The target is 4-aminobutyrate aminotransferase from Burkholderiales, possibly a single domain of the enzyme, with this sequence: MAVLTVLDIIKDEGLLARATAIGERMRERLRGLAKQHHVIADVRGLGAMTGLELSTEGDLHRPATDLAAALKTEAAKRGLIILTCGNYNNIIRMMPPLTIEDAVLDEGLEIIEQSLVAAMQAQH

The binder is a nanobody, numbered sequentially along its chain, and starts as: QVQLVESGGGLVQAGGSLRLSCAASGSISRYRLTGWYRQAPGKQRELVAAIFRDGYIVYADSVKGRFTLSRDNAKNTVYLQMNSLKPEDTAVYYCNVFDDDGYWGQGTQVTVSS

Co-folded model of the target and the binder:
């Protein structure tokens, strides 16, 4: 399989362009959080898909698997379902729908910060 | 439904500046996303800069600090000020607006020579 129709290519390019803009907004906001919370060791992604890697004191050799699990639980309490991934399940994966409203995207990111703070407190 | 006409492209030496304009046939401030994208030969179209309905602006990492997006609602026009241009900025630049569907302009060529 190597050939797409011209219409499929144009449609795909438009969707990728929008996905990238949404993802860049998310990653900019999350990088701002990383400056305040050293447990966020990395923020990365492609298109709208964004990963938030958690580690102890920002040390990539010390993945914060328990913190990621706690963050997932706290987010669920606040109505946000997120996934964990990576070899140590210490990466939070987020992929919003491309039609997400600006305010809903911002609310989701606020829930992520609130949940991180709560998870950190539960870890002592 | 909406027509977009880009202008301001051309040939410029590295280190130079260009200002791109995108004139829309209708209101642009209502779209969820309005902005500029570019496509170099053999590459996929990529984000350059975009503004969300609520006014939040994003830029590609490769252009931050050099390019500035602005919007003039009275003229239904979006501008891209491109400073400190590099040969890597050579591409066709496309204006786009998006709500439930996306609309593209025909594109304007920017060529940056060394």

The site is a helical face of the target running from Ile10 to Arg29, together with a neighboring stretch from Leu98 to Asp106. Small residues such as Gly14, Ala17 and Ala21 lie among charged ones, including Arg18, Arg25, Glu28 and Asp102. The nanobody meets this surface with its three CDR loops and part of its framework.

All structures and binding outcomes here are computed, not measured. Each mutant is built on and compared with the reference, the best design up to that point.

The first mutant changes arginine 32 to aspartate in CDR1 and phenylalanine 52 to valine in CDR2. Its predicted affinity sinks far below the reference. Originally, Arg32 forms a salt bridge with the target's Glu101 and a hydrogen bond to the Thr99 backbone, while Phe52 rests against the target's Ala21, Ile22, Arg25 and Asp102. The mutant has no reliable pose, and the loss cannot be divided between the edits.

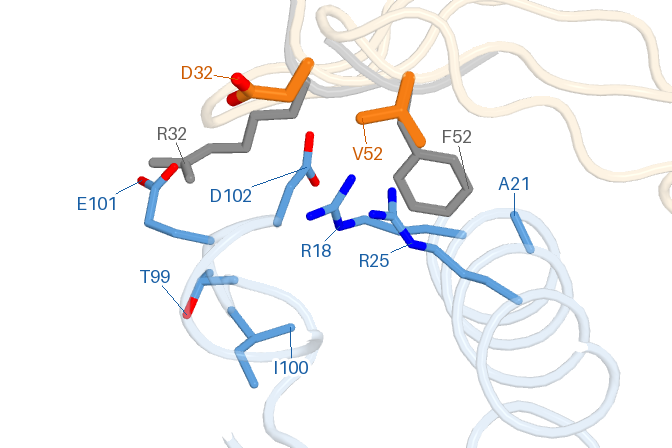
Arginine 32 to aspartate and phenylalanine 52 to valine, laid onto the earlier pose near Arg18, Ala21, Arg25 and Glu101, with old side chains gray, new ones orange and target residues blue. The close-ups each come from a single predicted structure, whose polar contacts are dashed; a bond that most other predictions lack is treated as absent in the text.

The next mutant carries phenylalanine 52 to valine alone. Per the model, binding moves sharply downward. Again no dependable pose emerges, so this edit is enough to account for the previous result. The ring spans both parts of the site, and valine is probably too short to fill that space.

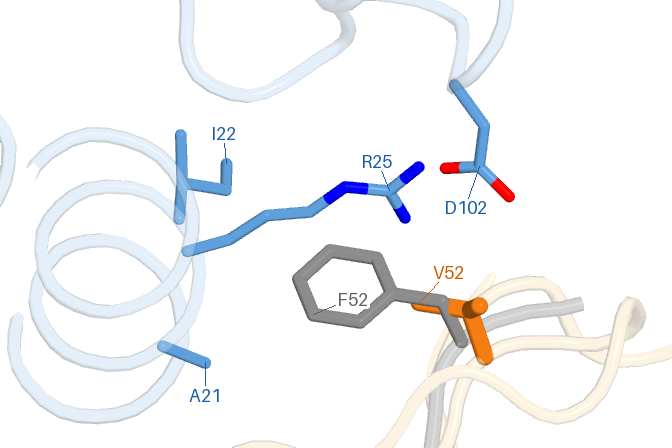
Phenylalanine 52 to valine, laid onto the earlier pose beside the target's Ala21, Ile22, Arg25 and Asp102.

Changing aspartate 54 to serine, in CDR2, is expected to lower binding greatly. Asp54 makes a salt bridge with the target's Arg25 and a backbone hydrogen bond with Asp102, and the serine mutant cannot be placed with confidence. Removing a negative charge near the target's Asp102 and Asp106 might seem helpful, but the pairing with Arg25 apparently matters more.

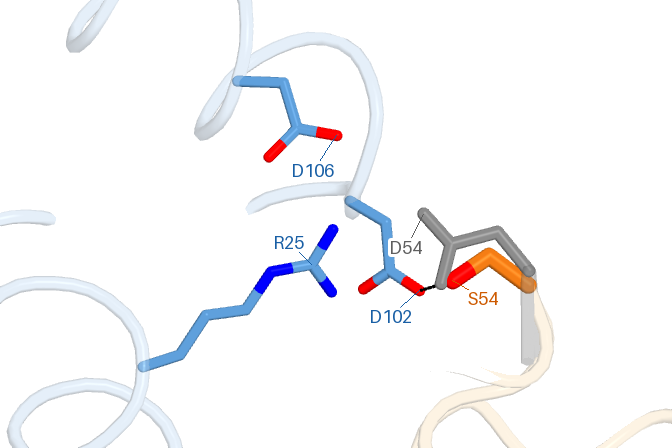
Aspartate 54 to serine, with the target's Arg25, Asp102 and Asp106.

With tyrosine 56 to phenylalanine, also in CDR2, predicted affinity is much decreased. Tyr56 lies against the target's Arg25 and hydrogen-bonds to Glu28. Phenylalanine touches Arg25, Glu28 and Arg29 but has no hydroxyl to donate, and the binder's Phe52 also loses contact with Ala21. Nonpolar contact seems a poor substitute for the bond to Glu28.

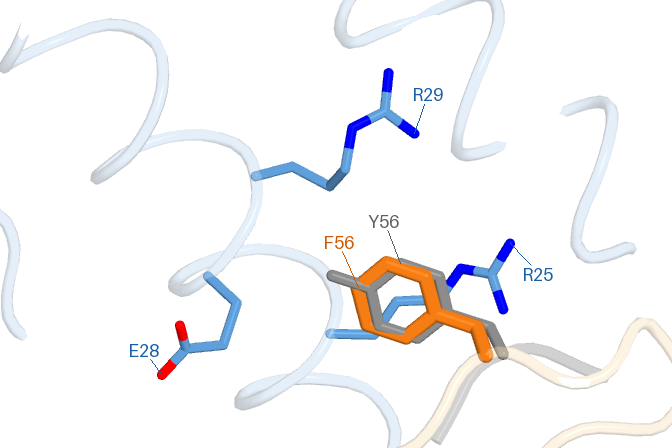
Tyrosine 56 to phenylalanine, with the target's Arg25, Glu28 and Arg29.

Carrying aspartate 54 to threonine, the binder forms a far weaker modelled interaction than the reference. The pose is again uncertain. Like serine, threonine offers a hydroxyl but no charge to pair with the target's Arg25.

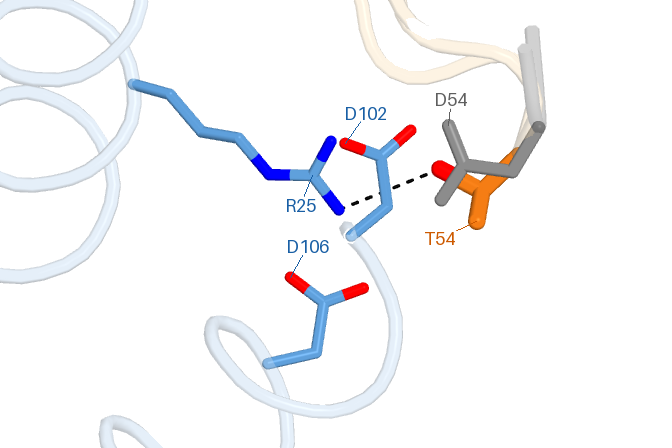
Aspartate 54 to threonine, with the target's Arg25, Asp102 and Asp106.

Another mutant combines arginine 53 to tyrosine with aspartate 54 to tryptophan. Its affinity probably falls far below the reference. The edits remove the CDR2 salt bridges from Arg53 to the target's Glu101 and from Asp54 to Arg25, and no credible pose remains. Losing Asp54 could suffice, so little can be concluded about the tyrosine.

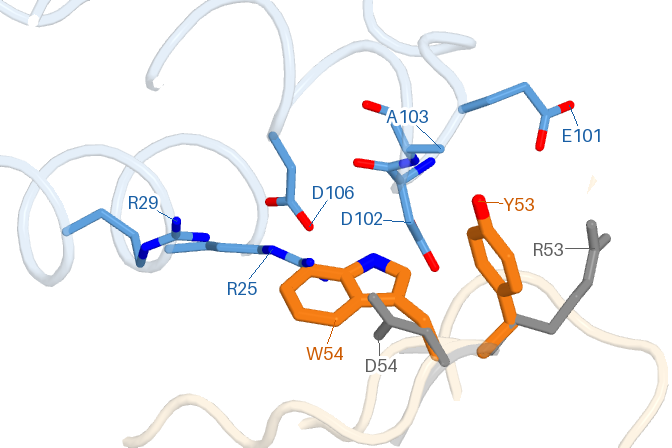
Arginine 53 to tyrosine and aspartate 54 to tryptophan, laid onto the earlier pose near the target's Arg25, Glu101, Asp102 and Asp106.

After tyrosine 56 to lysine together with valine 58 to isoleucine, modelled binding moves neither up nor down, and the reference is retained. Lys56 still lies along the target's Arg25 and replaces the hydrogen bond to Glu28 with a salt bridge. At position 58 in CDR2, isoleucine keeps valine's contacts with Glu24 and Arg25 but trades Ala21 for Glu28. A polar partner for Glu28 may matter more than a ring at position 56, although the two edits could be offsetting each other.

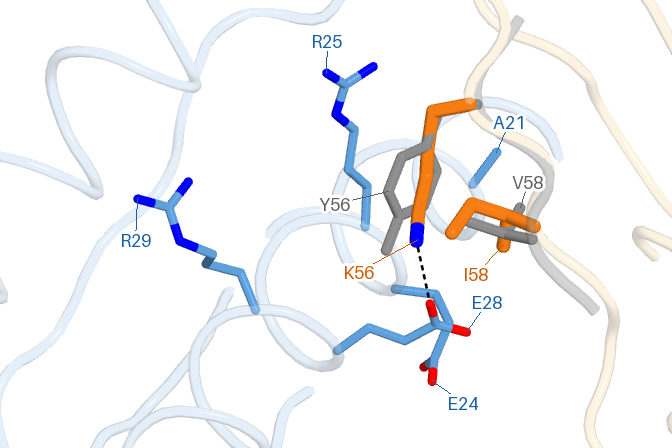
Tyrosine 56 to lysine and valine 58 to isoleucine, with the target's Ala21, Glu24, Arg25 and Glu28.

Introducing tyrosine 56 to aspartate is predicted to lower binding severely. No trustworthy pose is found. A carboxylate in place of the hydroxyl donor would be likely to repel the target's Glu28, consistent with the phenylalanine and lysine results.

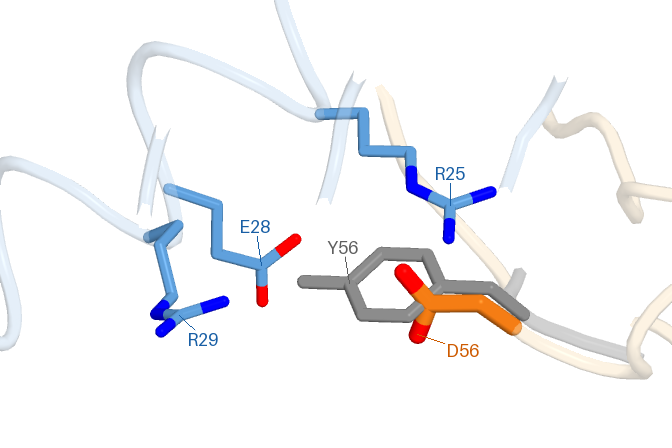
Tyrosine 56 to aspartate, with the target's Arg25, Glu28 and Arg29.

With arginine 53 to lysine, predicted affinity is increased, and this mutant becomes the reference. Lysine keeps the backbone hydrogen bond with the target's Asp102 but gives up the salt bridge to Glu101. That bridge is evidently dispensable, though the contacts do not explain the gain.

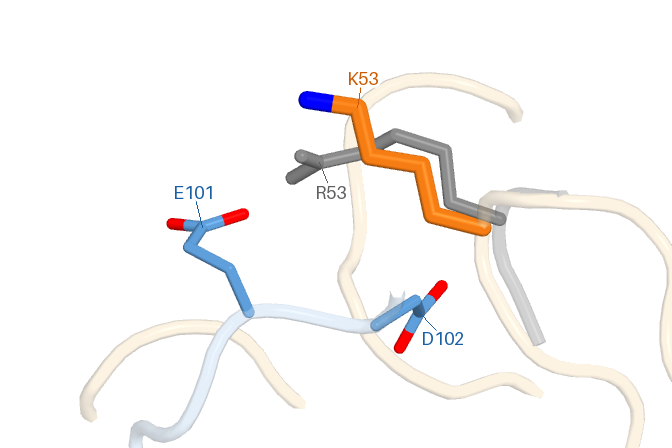
Arginine 53 to lysine, with the target's Glu101 and Asp102.

Carrying arginine 32 to phenylalanine and valine 58 to proline, the binder forms a much weaker predicted interaction. Phe32 loses the bonds to the target's Thr99 and Glu101, and Pro58 only grazes the helix that valine fits against. The salt bridge from framework Lys64 to the target's Glu28 also disappears. Proline may distort its strand, but neither edit is tested alone.

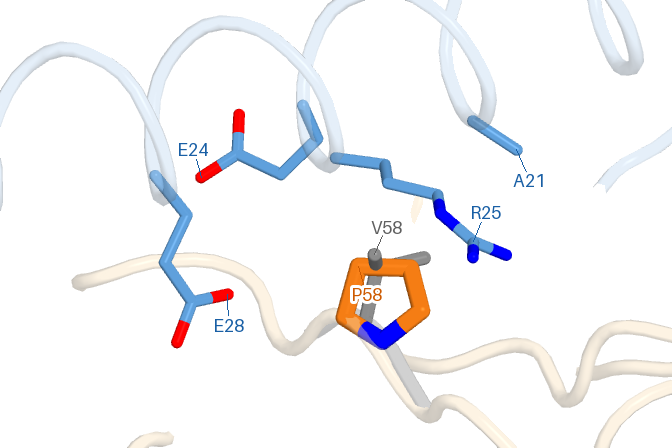
Valine 58 to proline, with the target's Ala21, Glu24, Arg25 and Glu28.

The affinity of the arginine 32 to serine mutant probably rises above the reference, and the edit is carried forward with Lys53. Serine abandons the bonds to the target's Thr99 and Glu101 and just brushes Arg18 and Asp102. No new bond accounts for the gain. One possibility is that removing a long cationic side chain near the target's Arg18 is worth more than those bonds.

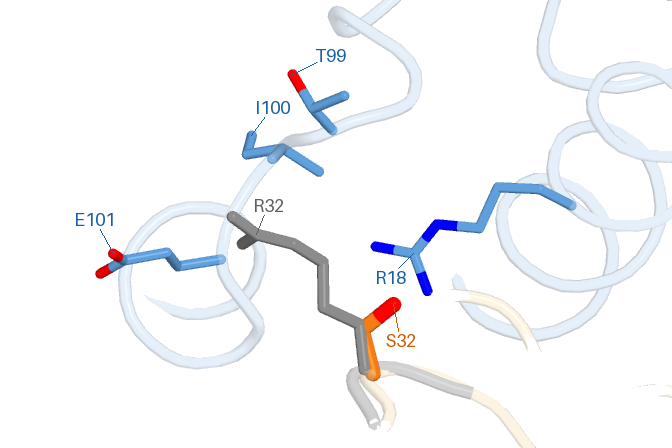
Arginine 32 to serine, with the target's Arg18, Thr99 and Glu101.

After aspartate 54 to asparagine together with isoleucine 57 to threonine, computed binding moves steeply downward. The mutant has no well-defined pose. Ile57, in CDR2, scarcely reaches the target's Glu28, whereas asparagine keeps the shape of Asp54 but lacks its charge for Arg25. Earlier results make position 54 the likelier cause, though this pair does not isolate it.

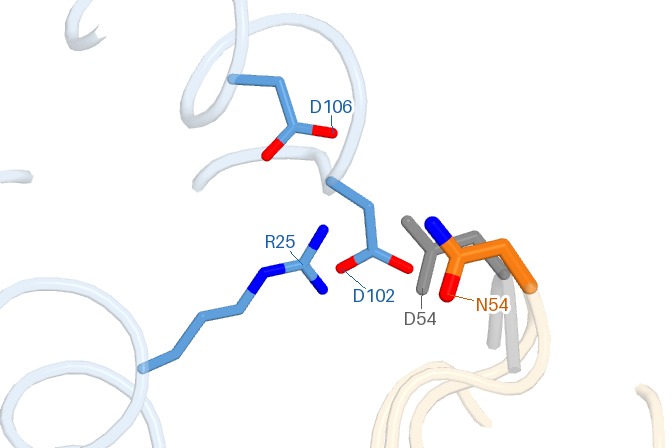
Aspartate 54 to asparagine, laid onto the earlier pose beside the target's Arg25, Asp102 and Asp106.

Introducing leucine 33 to isoleucine, in CDR1, is expected to lower binding. Both side chains lie against the target's Arg18 and Ala21, and the mutant even adds a hydrogen bond from Ser32 to Arg18 and contact between Tyr56 and Glu28. The contacts leave the decline unexplained.

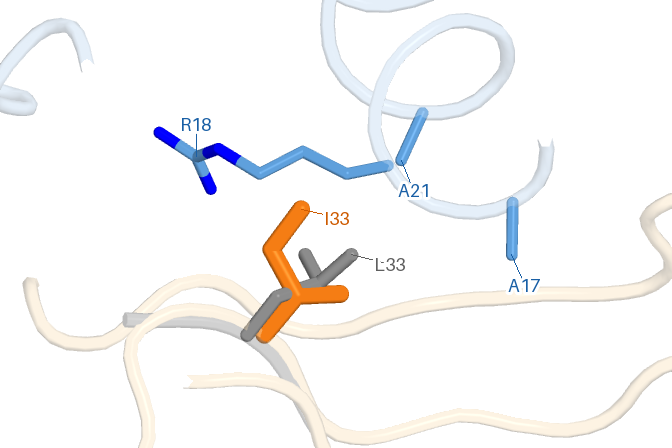
Leucine 33 to isoleucine, with the target's Ala17, Arg18 and Ala21.

With glycine 102 to glutamine, in the binder's CDR3, predicted affinity is decreased. Glycine hardly meets the target, while glutamine presses against Gly14 and hydrogen-bonds to the backbone of Ile10 and Gly14. Ser32 also gains a bond to the target's Arg18, but Lys64 loses its salt bridge with Glu28. The added bulk may shift the binder at a cost to the far end of the interface.

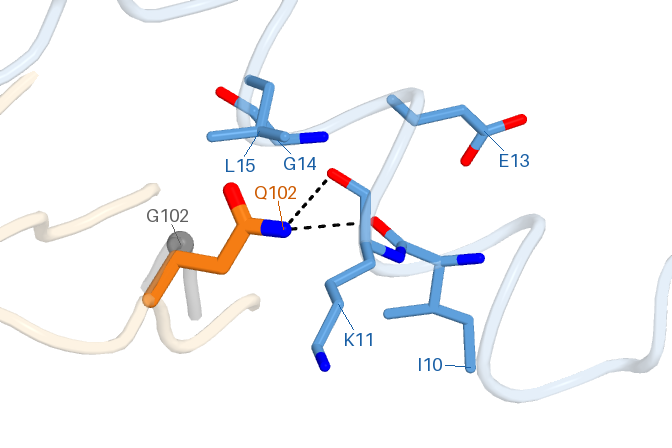
Glycine 102 to glutamine, with the target's Ile10, Glu13 and Gly14.

Carrying lysine 53 to glutamine, the binder forms a weaker modelled interaction than the reference. The backbone hydrogen bond with the target's Asp102 is unchanged. A positive charge near the acidic Glu101 and Asp102 may help even without a salt bridge, although charge alone cannot explain why lysine outperforms arginine.

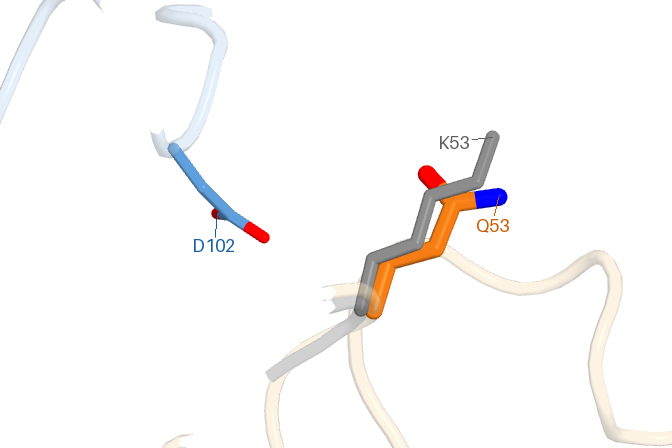
Lysine 53 to glutamine, with the target's Asp102.

A further mutant pairs leucine 33 to glutamine with alanine 50 to valine in CDR2. Its affinity probably rises above the reference, and both edits are kept. Gln33 stays against the target's Arg18 and adds a hydrogen bond to it, while giving up Ala21. Val50 now covers Ala21, which alanine only skims. In the framework, Leu47 moves from the target's Glu24 to Ala21, Trp104 gains contact with Glu13 and Gly14, and Asp61 no longer sits near the like-charged Glu24. The pair plausibly matches a polar group to the arginine and a nonpolar one to the alanine, but neither edit can be credited alone.

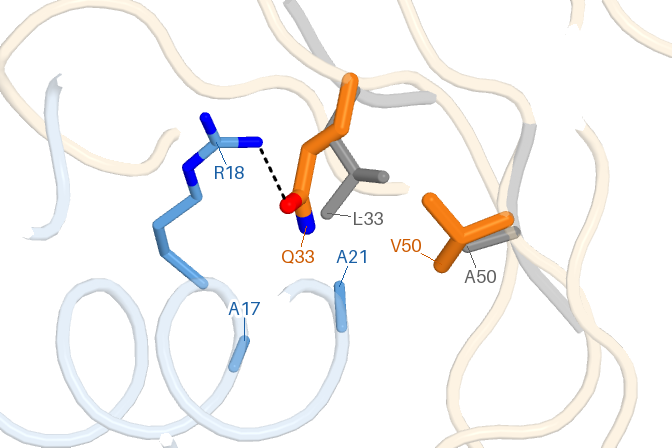
Leucine 33 to glutamine and alanine 50 to valine, with the target's Ala17, Arg18 and Ala21.

This mutant is the best design overall, carrying Ser32, Gln33, Val50 and Lys53. It has a confidently modelled interface and is predicted to bind far better than the start. Its sequence is: QVQLVESGGGLVQAGGSLRLSCAASGSISRYSQTGWYRQAPGKQRELVAVIFKDGYIVYADSVKGRFTLSRDNAKNTVYLQMNSLKPEDTAVYYCNVFDDDGYWGQGTQVTVSS

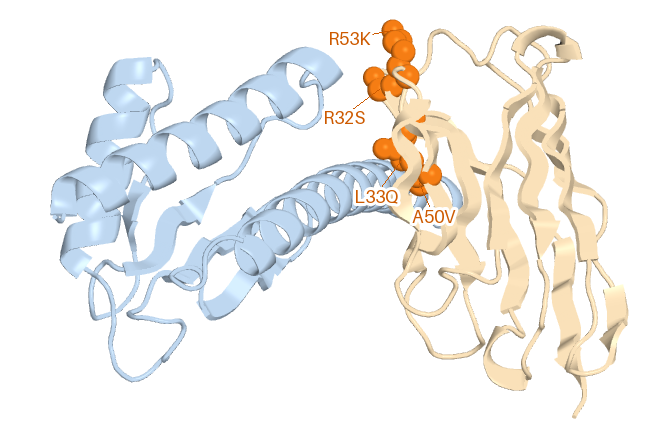
The whole final complex, with the target pale blue, the binder pale orange and the side chains that differ from the start as orange spheres.

For this target, the predictions favor a binder anchored by CDR2. Position 52 needs a large hydrophobic side chain such as phenylalanine between the target's Ala21, Ile22, Arg25 and Asp102. Position 54 needs aspartate facing Arg25, and position 56 a hydrogen-bond donor for Glu28, either tyrosine or perhaps lysine. Around this core, the predictions prefer lysine at 53, a small serine at 32, and glutamine at 33 beside the target's Arg18 combined with valine at 50 over Ala21. The binder's Tyr37, Leu47, Val58, Phe98 and Trp104 cover more of the helix, and Lys64 pairs with Glu28, though of these only Val58 is varied.

The predictions argue against shrinking Phe52, neutralizing Asp54, placing phenylalanine or an acid at 56, and using isoleucine at 33 or glutamine at 53 or 102 of the binder. Proline at 58 is suspect as well. Extra contacts alone are a poor guide here, since some mutants that add hydrogen bonds are predicted to bind less well, and some that shed a salt bridge are predicted to bind better.